Student: My target is an XRE family transcriptional regulator from Mycobacteriaceae: MTTTHAPTHAPADFAPIHPGEILLTEFLEPLGITQYRIAKAIGVPARRINEIVHGKRAITADTALRLSRALGLSDMFWVNMQAQYDADIARDHLAARLDAINNMVPINSGD

My starting nanobody, numbered sequentially rather than by an antibody scheme, is: DVQLQASGGGSVQAGGSLRLSCVASQNILSNALSGWYRQVPGSQRERVALIFGDEIVYAGSVEGRFTISRDNAKNSIYLQMNNLKPEDSAVYYCRAIDNGIYWGQGTQVTVSS

Predicted starting complex, target first:
Amino acid sequence: MTTTHAPTHAPADFAPIHPGEILLTEFLEPLGITQYRIAKAIGVPARRINEIVHGKRAITADTALRLSRALGLSDMFWVNMQAQYDADIARDHLAARLDAINNMVPINSGD
Amino acid sequence: DVQLQASGGGSVQAGGSLRLSCVASQNILSNALSGWYRQVPGSQRERVALIFGDEIVYAGSVEGRFTISRDNAKNSIYLQMNNLKPEDSAVYYCRAIDNGIYWGQGTQVTVSS
């Protein structure tokens, strides 16, 4: 199926998108770069790239810097993408527990 | 549910300019991986430009001619297209990725020689 319209939201579609999926679908595939080639270019095991693109491994700061250099991006591109993903996952898991935390800095914004 | 609405397409002669706009129904674009794609009938949709935070990536075929920008106050991204060529003719789509993938409906760009 070619993606031609805004996707219908199923329960799985509400899950945060792993940065590895972005790496695969928005960079490697469009640029014709195989997982092996990017792994070799940045000096990491091909299995690491494979696990990242399948969402089984986080992009650590070390790997993030290497990927950014290889793809012509600022050093913070993959660092920020992973941090946002981690925060989104944590927010989904913590929802009510976060709501229960009282603000210790009482800047009154009206409630 | 997030809605993206793209506009600004039209017909122009080669060498001309157009500015595309994409407005989000919710304030998501400051944190999203957003961008523009284009599709010619019978071909796969291809990436034109991406923006994430302060990071911008262009397809090689449009670099130096197209400029993506974001206005968070208006929940919008834009594509300024200069020095248009007939090969730029396509349906242009905006897209945003945060905790889902959202596509706008297309806007047609036609460049005549």

How does it sit on the target?

Tutor: The prediction cannot place it with any confidence. All structures and outcomes here are computed, with each change's effect inferred from a modelled interface rather than measured.

Student: If I adopt F52R+I101V, is it worth keeping for binding?

Tutor: No, predicted binding declines. The changes put a charge in the binder's CDR2 and shorten a CDR3 side chain. Neither design has a reliable pose, so contacts cannot explain the drop.

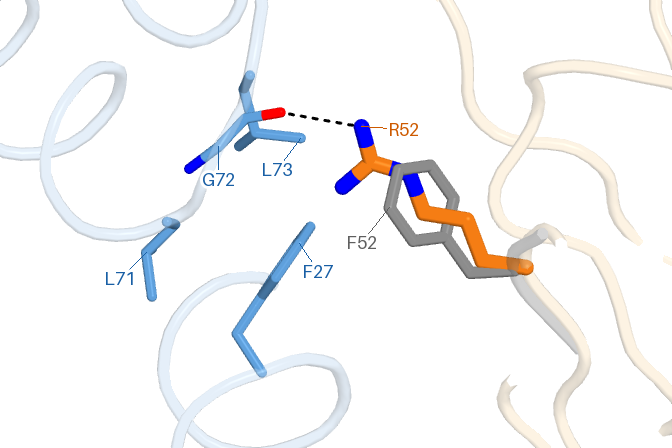
F52R, with the old binder laid onto the new pose, the old side chain in gray, the new in orange, and target F27, L71, G72 and L73 in blue. Here and below, any dashes link polar atoms that lie close in one sampled model; some don't hold up in repeat predictions, and the text doesn't count them.

Student: Can I order G53Y+N99R without worrying about losing binding?

Tutor: Yes, predicted binding improves greatly, making this the running best. A defined pose appears. In CDR2, Y53 hydrogen-bonds to target Q84. In CDR3, R99 forms a salt bridge with target D92, lies against P16, and hydrogen-bonds to the backbone at F14 and D88. A long, positive side chain plausibly suits that acidic patch, though this mutant cannot divide the credit.

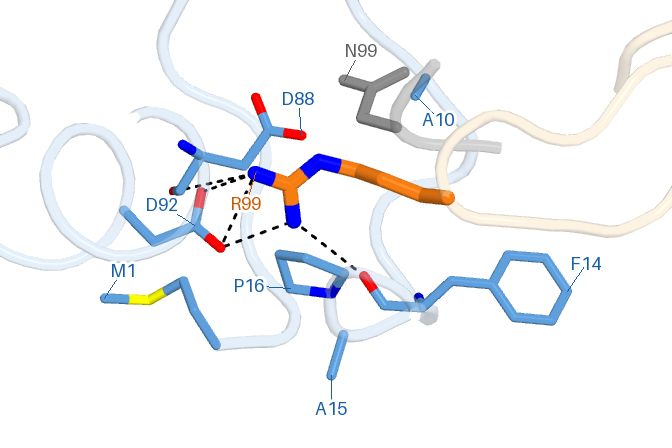
N99R with target F14, P16, D88 and D92.

Student: Is the E55D mutant worth pursuing for binding?

Tutor: Yes, it is predicted to bind better and becomes the running best. In CDR2, E55 hydrogen-bonds to target S74 and touches M76 and F77. The shorter D55 bonds to both the side chain and backbone of S74, nestling against L73 and F77. Its shorter reach may allow closer seating: the pose shifts, and the backbones of binder N31 and R99 gain hydrogen bonds to target Q84 and I17, respectively.

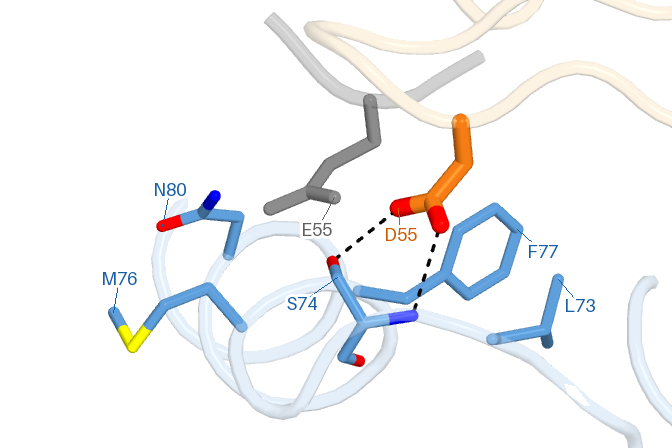
E55D with target L73, S74, M76 and F77.

Student: Would D55E+R99D make a stronger or a weaker candidate?

Tutor: Much weaker, the model suggests. E55 still bonds to target S74 but leaves L73. D99 only grazes the F14 to P16 loop and loses the D92 salt bridge, while binder D98 ends up near target D88, acid against acid. The charge reversal probably hurts, but the mutant also undoes a favorable change.

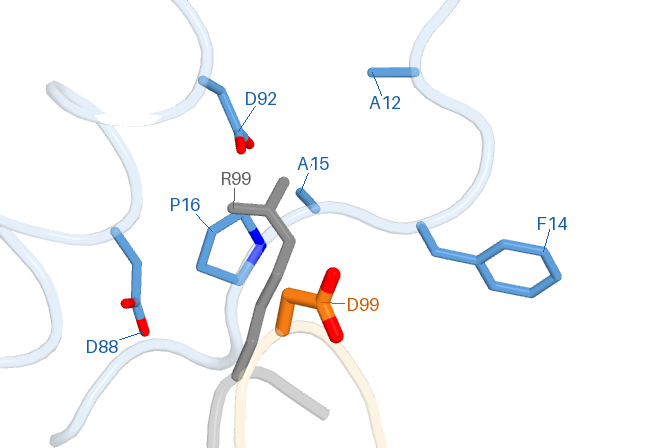
R99D with target F14, P16, D88 and D92.

Student: Would N31F+R99G be worth keeping?

Tutor: No, computed binding falls. In CDR1, F31 retains the backbone hydrogen bond to target Q84 but loses asparagine's snug fit against it. G99 makes backbone bonds to target I17 and D88, yet has no side chain to reach D92 or cover P16. Binder D98 again approaches D88. Either change could contribute.

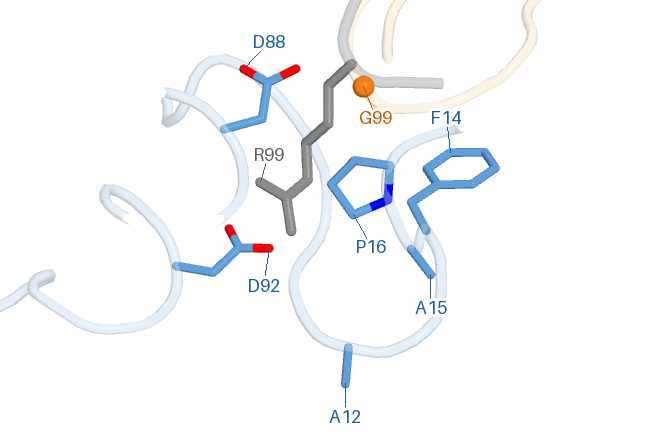
R99G with target F14, P16, D88 and D92.

Student: Is D54E safe to order?

Tutor: Yes, predicted binding holds about steady. Neither acid makes lasting contact with the target from this CDR2 position, which may be why the extra length matters little here. The running best keeps D54.

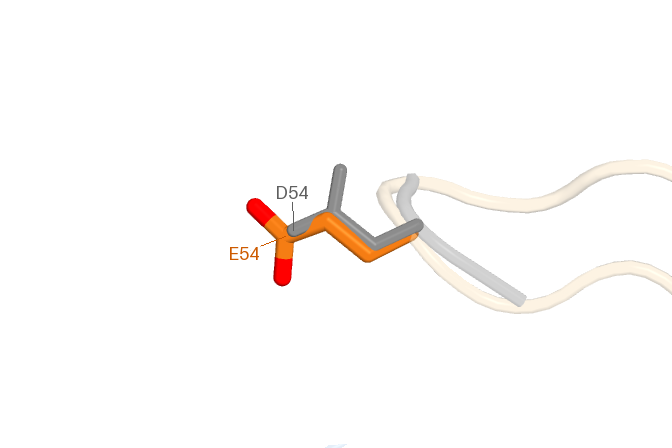
D54E, with no target residue close enough to be drawn.

Student: Is L33F worth pursuing?

Tutor: Not for binding, which is essentially unchanged in the prediction. In CDR1, L33 rests against target I22 and M81. Phenylalanine keeps those and also reaches E26, F27 and F77. This mostly hydrophobic surface seems to accept either side chain, but touching more of it brings no clear gain, so L33 stays.

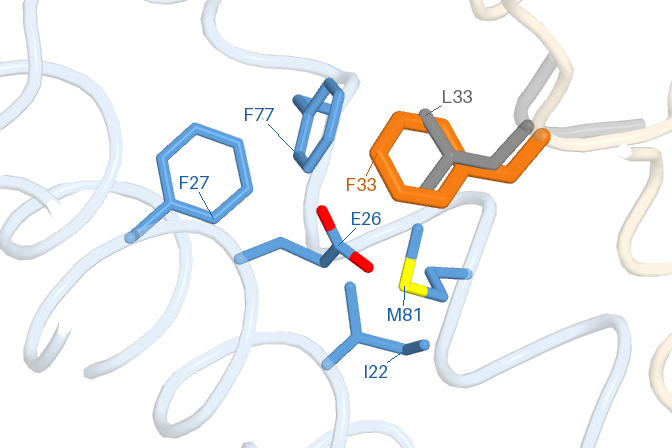
L33F with target I22, E26, F27, F77 and M81.

Student: Is D55S+R95K a stronger or a weaker candidate?

Tutor: Weaker, by the prediction. In CDR3, K95 preserves arginine's salt bridge to target E26. S55 still hydrogen-bonds to target S74 and touches F77, but loses the S74 backbone bond and L73. The pose shifts: binder L33 trades I22 for F77, and R99 loses its backbone bond to I17. Serine may anchor the loop less well, though lysine could share the blame.

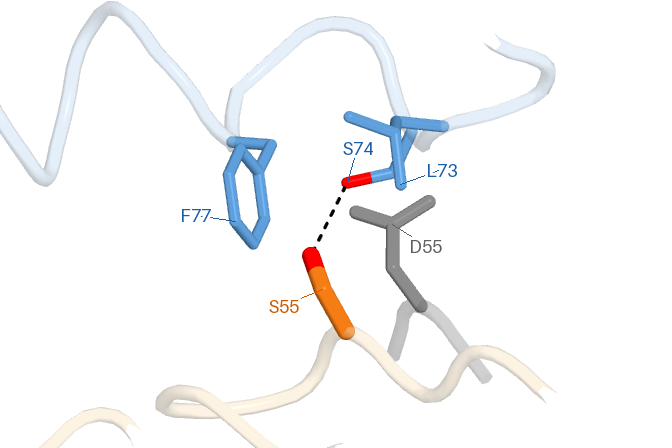
D55S with target L73, S74 and F77.

Student: If I adopt D55G+R99L, is it a keeper?

Tutor: No, modelled binding declines sharply. G55 gives up the bonds to target S74 and just brushes F77. L99 leans on target D88 but cannot form the D92 salt bridge. With both polar anchors gone, the pose moves, and binder N31 and Y53 lose their bonds to Q84. New hydrophobic contact between binder V57 and target F27 apparently cannot compensate.

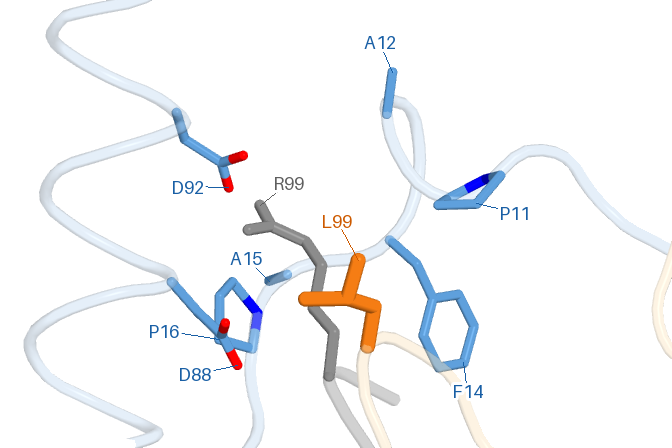
R99L with target F14, P16, D88 and D92.

Student: Can I order R99T without losing binding?

Tutor: No, expect a large drop. Short, neutral threonine only skims target F14, A15, P16 and D88. The salt bridge and the hydrogen bonds of R99 vanish, and the pose shifts. As a lone change, this isolates arginine's importance, which probably lies in its combination of reach, charge and hydrogen bonding.

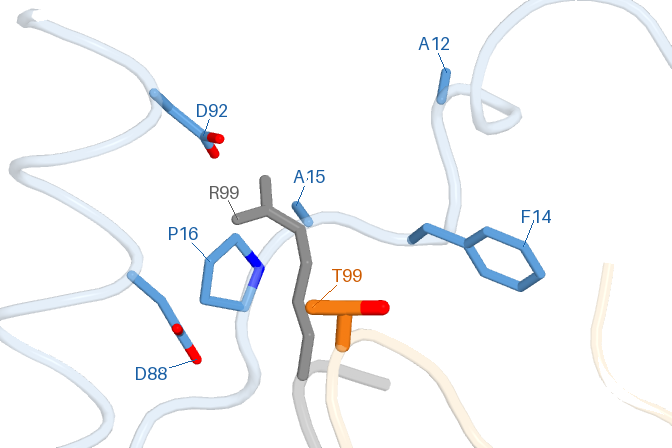
R99T with target F14, P16, D88 and D92.

Student: Does L50F deserve pursuing?

Tutor: Not for binding; the prediction hardly moves. In CDR2, L50 makes only glancing contact with target E26, whereas F50 meets the rings of F27 and F77. Aromatic rings often pair well, so the contacts don't explain the lack of gain. L50 stays.

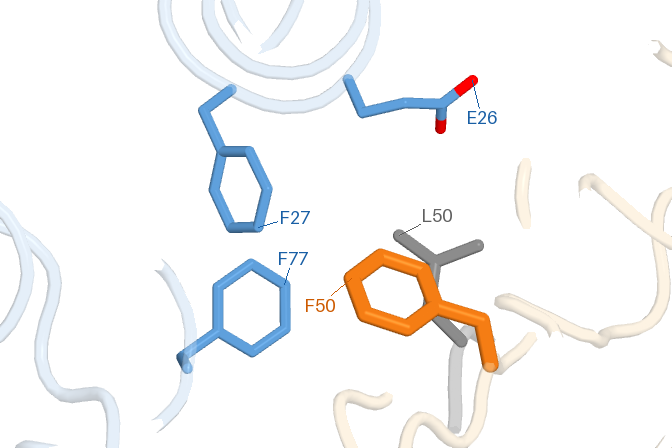
L50F with target E26, F27 and F77.

Student: Would N31W+F52I be stronger or weaker?

Tutor: Far weaker, it appears from the model, which can no longer settle on a pose. In the running best, N31 sits against target Q84 and F52 lies across F77, N80 and M81. Tryptophan may crowd the first site, or branched isoleucine may replace the flat ring poorly. This mutant cannot distinguish those possibilities.

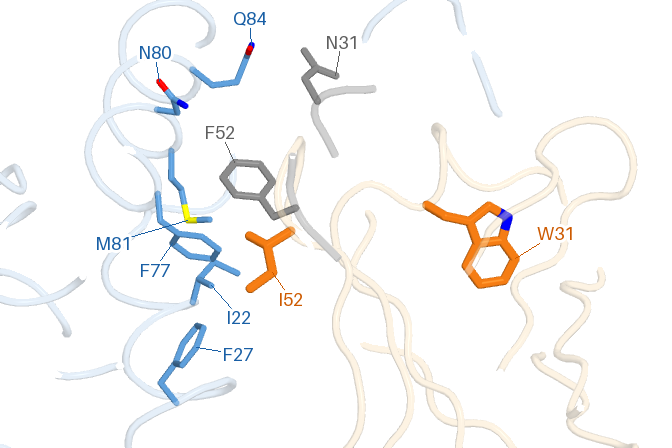
N31W+F52I with target F77, N80, M81 and Q84.

Student: Is Y53L+R99G worth adopting?

Tutor: No, predicted binding goes down. L53 keeps tyrosine's contact with target N80 but has no hydroxyl for Q84. G99 is left with a backbone bond to target D88 and no salt bridge. Both glycine mutants lose less than R99T does, perhaps because a flexible backbone can still bond to D88, although their accompanying changes blur the comparison.

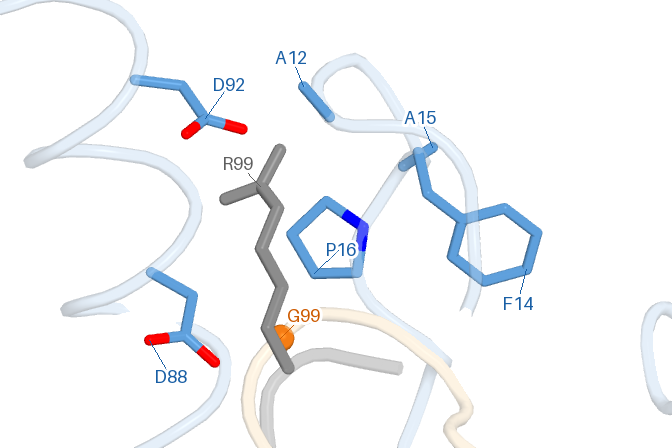
R99G with target F14, P16, D88 and D92.

Student: Can I safely order L33K+D55G?

Tutor: No, binding is predicted to drop steeply, and no dependable pose remains. Lysine puts a charge where leucine meets target I22 and M81, and burying charge among hydrophobic groups is usually costly. Glycine also removes the side chain that holds target S74, so both are plausible causes.

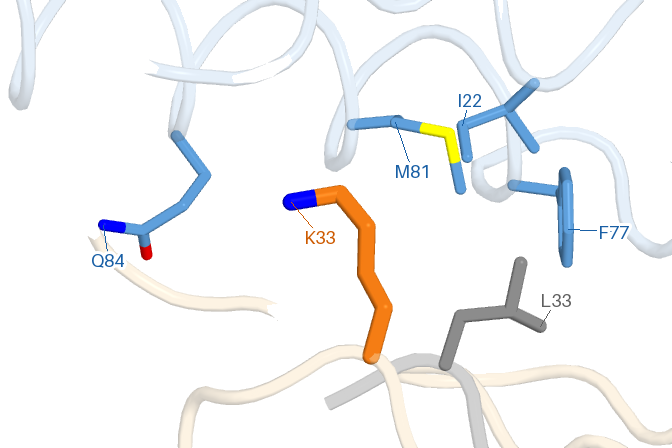
L33K with target I22, F77, M81 and Q84.

Student: Is D55G+Y102K worth pursuing?

Tutor: No, it is predicted to bind much worse. G55 has only faint contact with target S74 and F77. In CDR3, Y102 rests against target F14, but K102 finds no steady partner, and binder R99 stops lying against F14 too. Every D55G mutant so far fares badly, which points to the aspartate, though each carries another change.

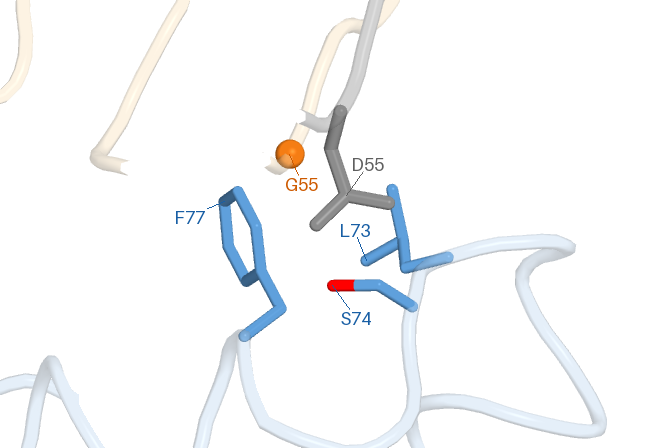
D55G with target L73, S74 and F77.

Student: Does L50P+Y102F make a stronger or a weaker candidate?

Tutor: A much weaker one, in the model. Neither new residue keeps steady contact, so the light touch on target E26 and the contact with F14 are lost. Binder R99 gains a salt bridge to D88 but loses its backbone bond to I17. Proline may distort the strand leading into CDR2, though the missing tyrosine hydroxyl could matter too.

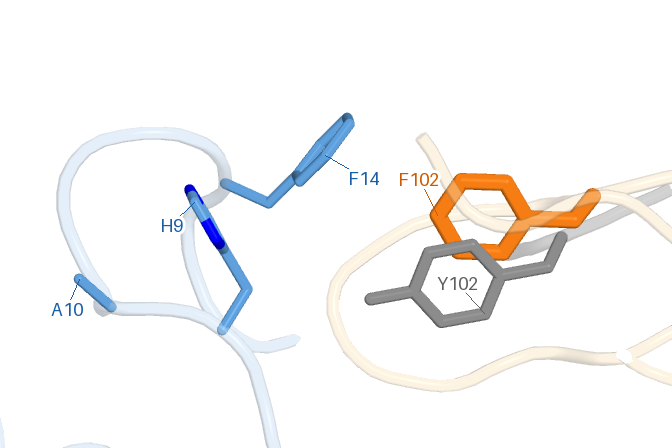
Y102F with target H9, A10 and F14.

Student: If I adopt F52Y+D54E, should I keep it?

Tutor: Yes, predicted binding improves, and this becomes the running best. Y52 preserves the ring's contacts with target F77, N80 and M81 and adds a hydrogen bond to the M81 backbone. E54 now reaches target S74 and hydrogen-bonds to it, while binder N31 fits less closely against Q84. Since D54E alone makes little difference, tyrosine probably drives the gain or helps glutamate engage.

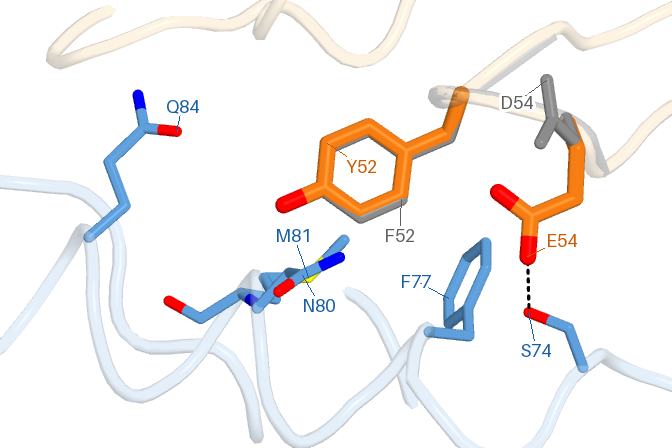
F52Y+D54E with target S74, F77, N80, M81 and Q84.

Student: Can I order I101S without worrying?

Tutor: Yes, the model expects better binding, so it is the new running best. In CDR3, I101 presses against target I17, whereas serine scarcely reaches it. Elsewhere, binder L50 and framework Y37 settle against target E26, and V57 against F27. Removing bulk may let that face sit closer, more than repaying the lost hydrophobic contact.

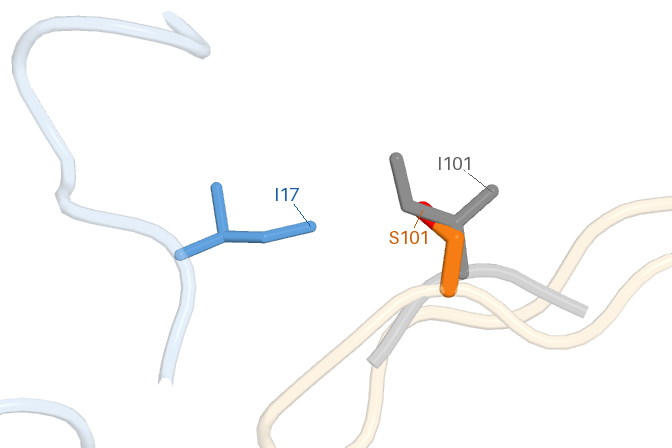
I101S with target I17.

Student: Is L50N worth pursuing?

Tutor: No, it binds worse in the prediction. L50 now lies firmly against target E26, but asparagine hardly meets it, and binder I97 loses contact with target I17. Since phenylalanine is tolerated in the earlier design, this position seems to prefer a sizeable nonpolar side chain. L50 stays.

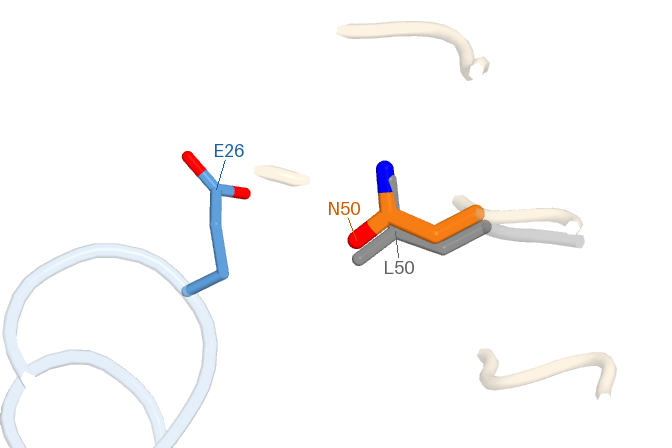
L50N with target E26.

Student: Which design comes out best overall?

Tutor: The one carrying F52Y+G53Y+D54E+E55D+N99R+I101S. It has a confidently modelled interface and is predicted to bind far better than the start, though real binding remains unknown.

Its sequence is: DVQLQASGGGSVQAGGSLRLSCVASQNILSNALSGWYRQVPGSQRERVALIYYEDIVYAGSVEGRFTISRDNAKNSIYLQMNNLKPEDSAVYYCRAIDRGSYWGQGTQVTVSS

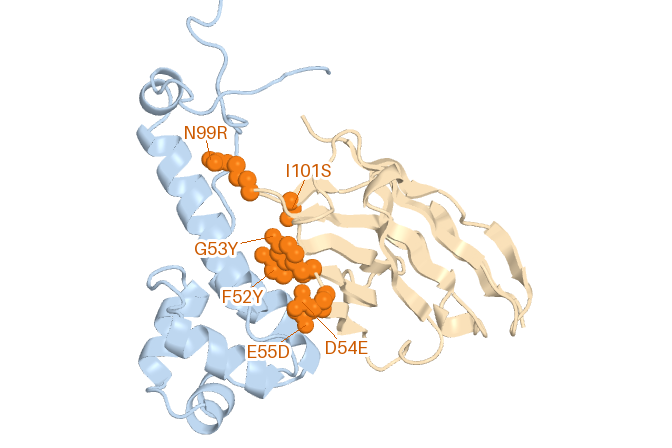
The whole final complex, with the target pale blue, the binder pale orange, and side chains that differ from the start as orange spheres.

Student: So what does this target want from a binder?

Tutor: The predictions favor polar anchors around a hydrophobic middle. The clearest anchor is binder R99, reaching target D92 and the loop around F14. Another is the short acid D55, holding target S74 with E54 alongside.

Between them, they favor an aromatic ring at binder 52, with tyrosine covering target F77, N80 and M81 and, in the final design, hydrogen-bonding to M81 and Q84. Binder Y53 rests on target N80, and the N31 backbone bonds to Q84. Leucine or phenylalanine suits binder 33 and 50, while I97 covers target I17 and I22, and V57 meets F27. Target E26 is held by a salt bridge from binder R95 and hydrogen bonds from framework Y37 and R47. At binder 101, small serine is preferred to isoleucine.

The predictions argue against threonine at 99, glutamate at 55 and asparagine at 50. With less certainty, because the changes come in pairs, they disfavor acid, leucine or glycine at 99, glycine or serine at 55, lysine at 33, proline at 50, bulky rings at 31, nonaromatic residues at 52, and replacing Y53 or Y102. Larger rings at 33 or 50 add contact without improving predicted binding.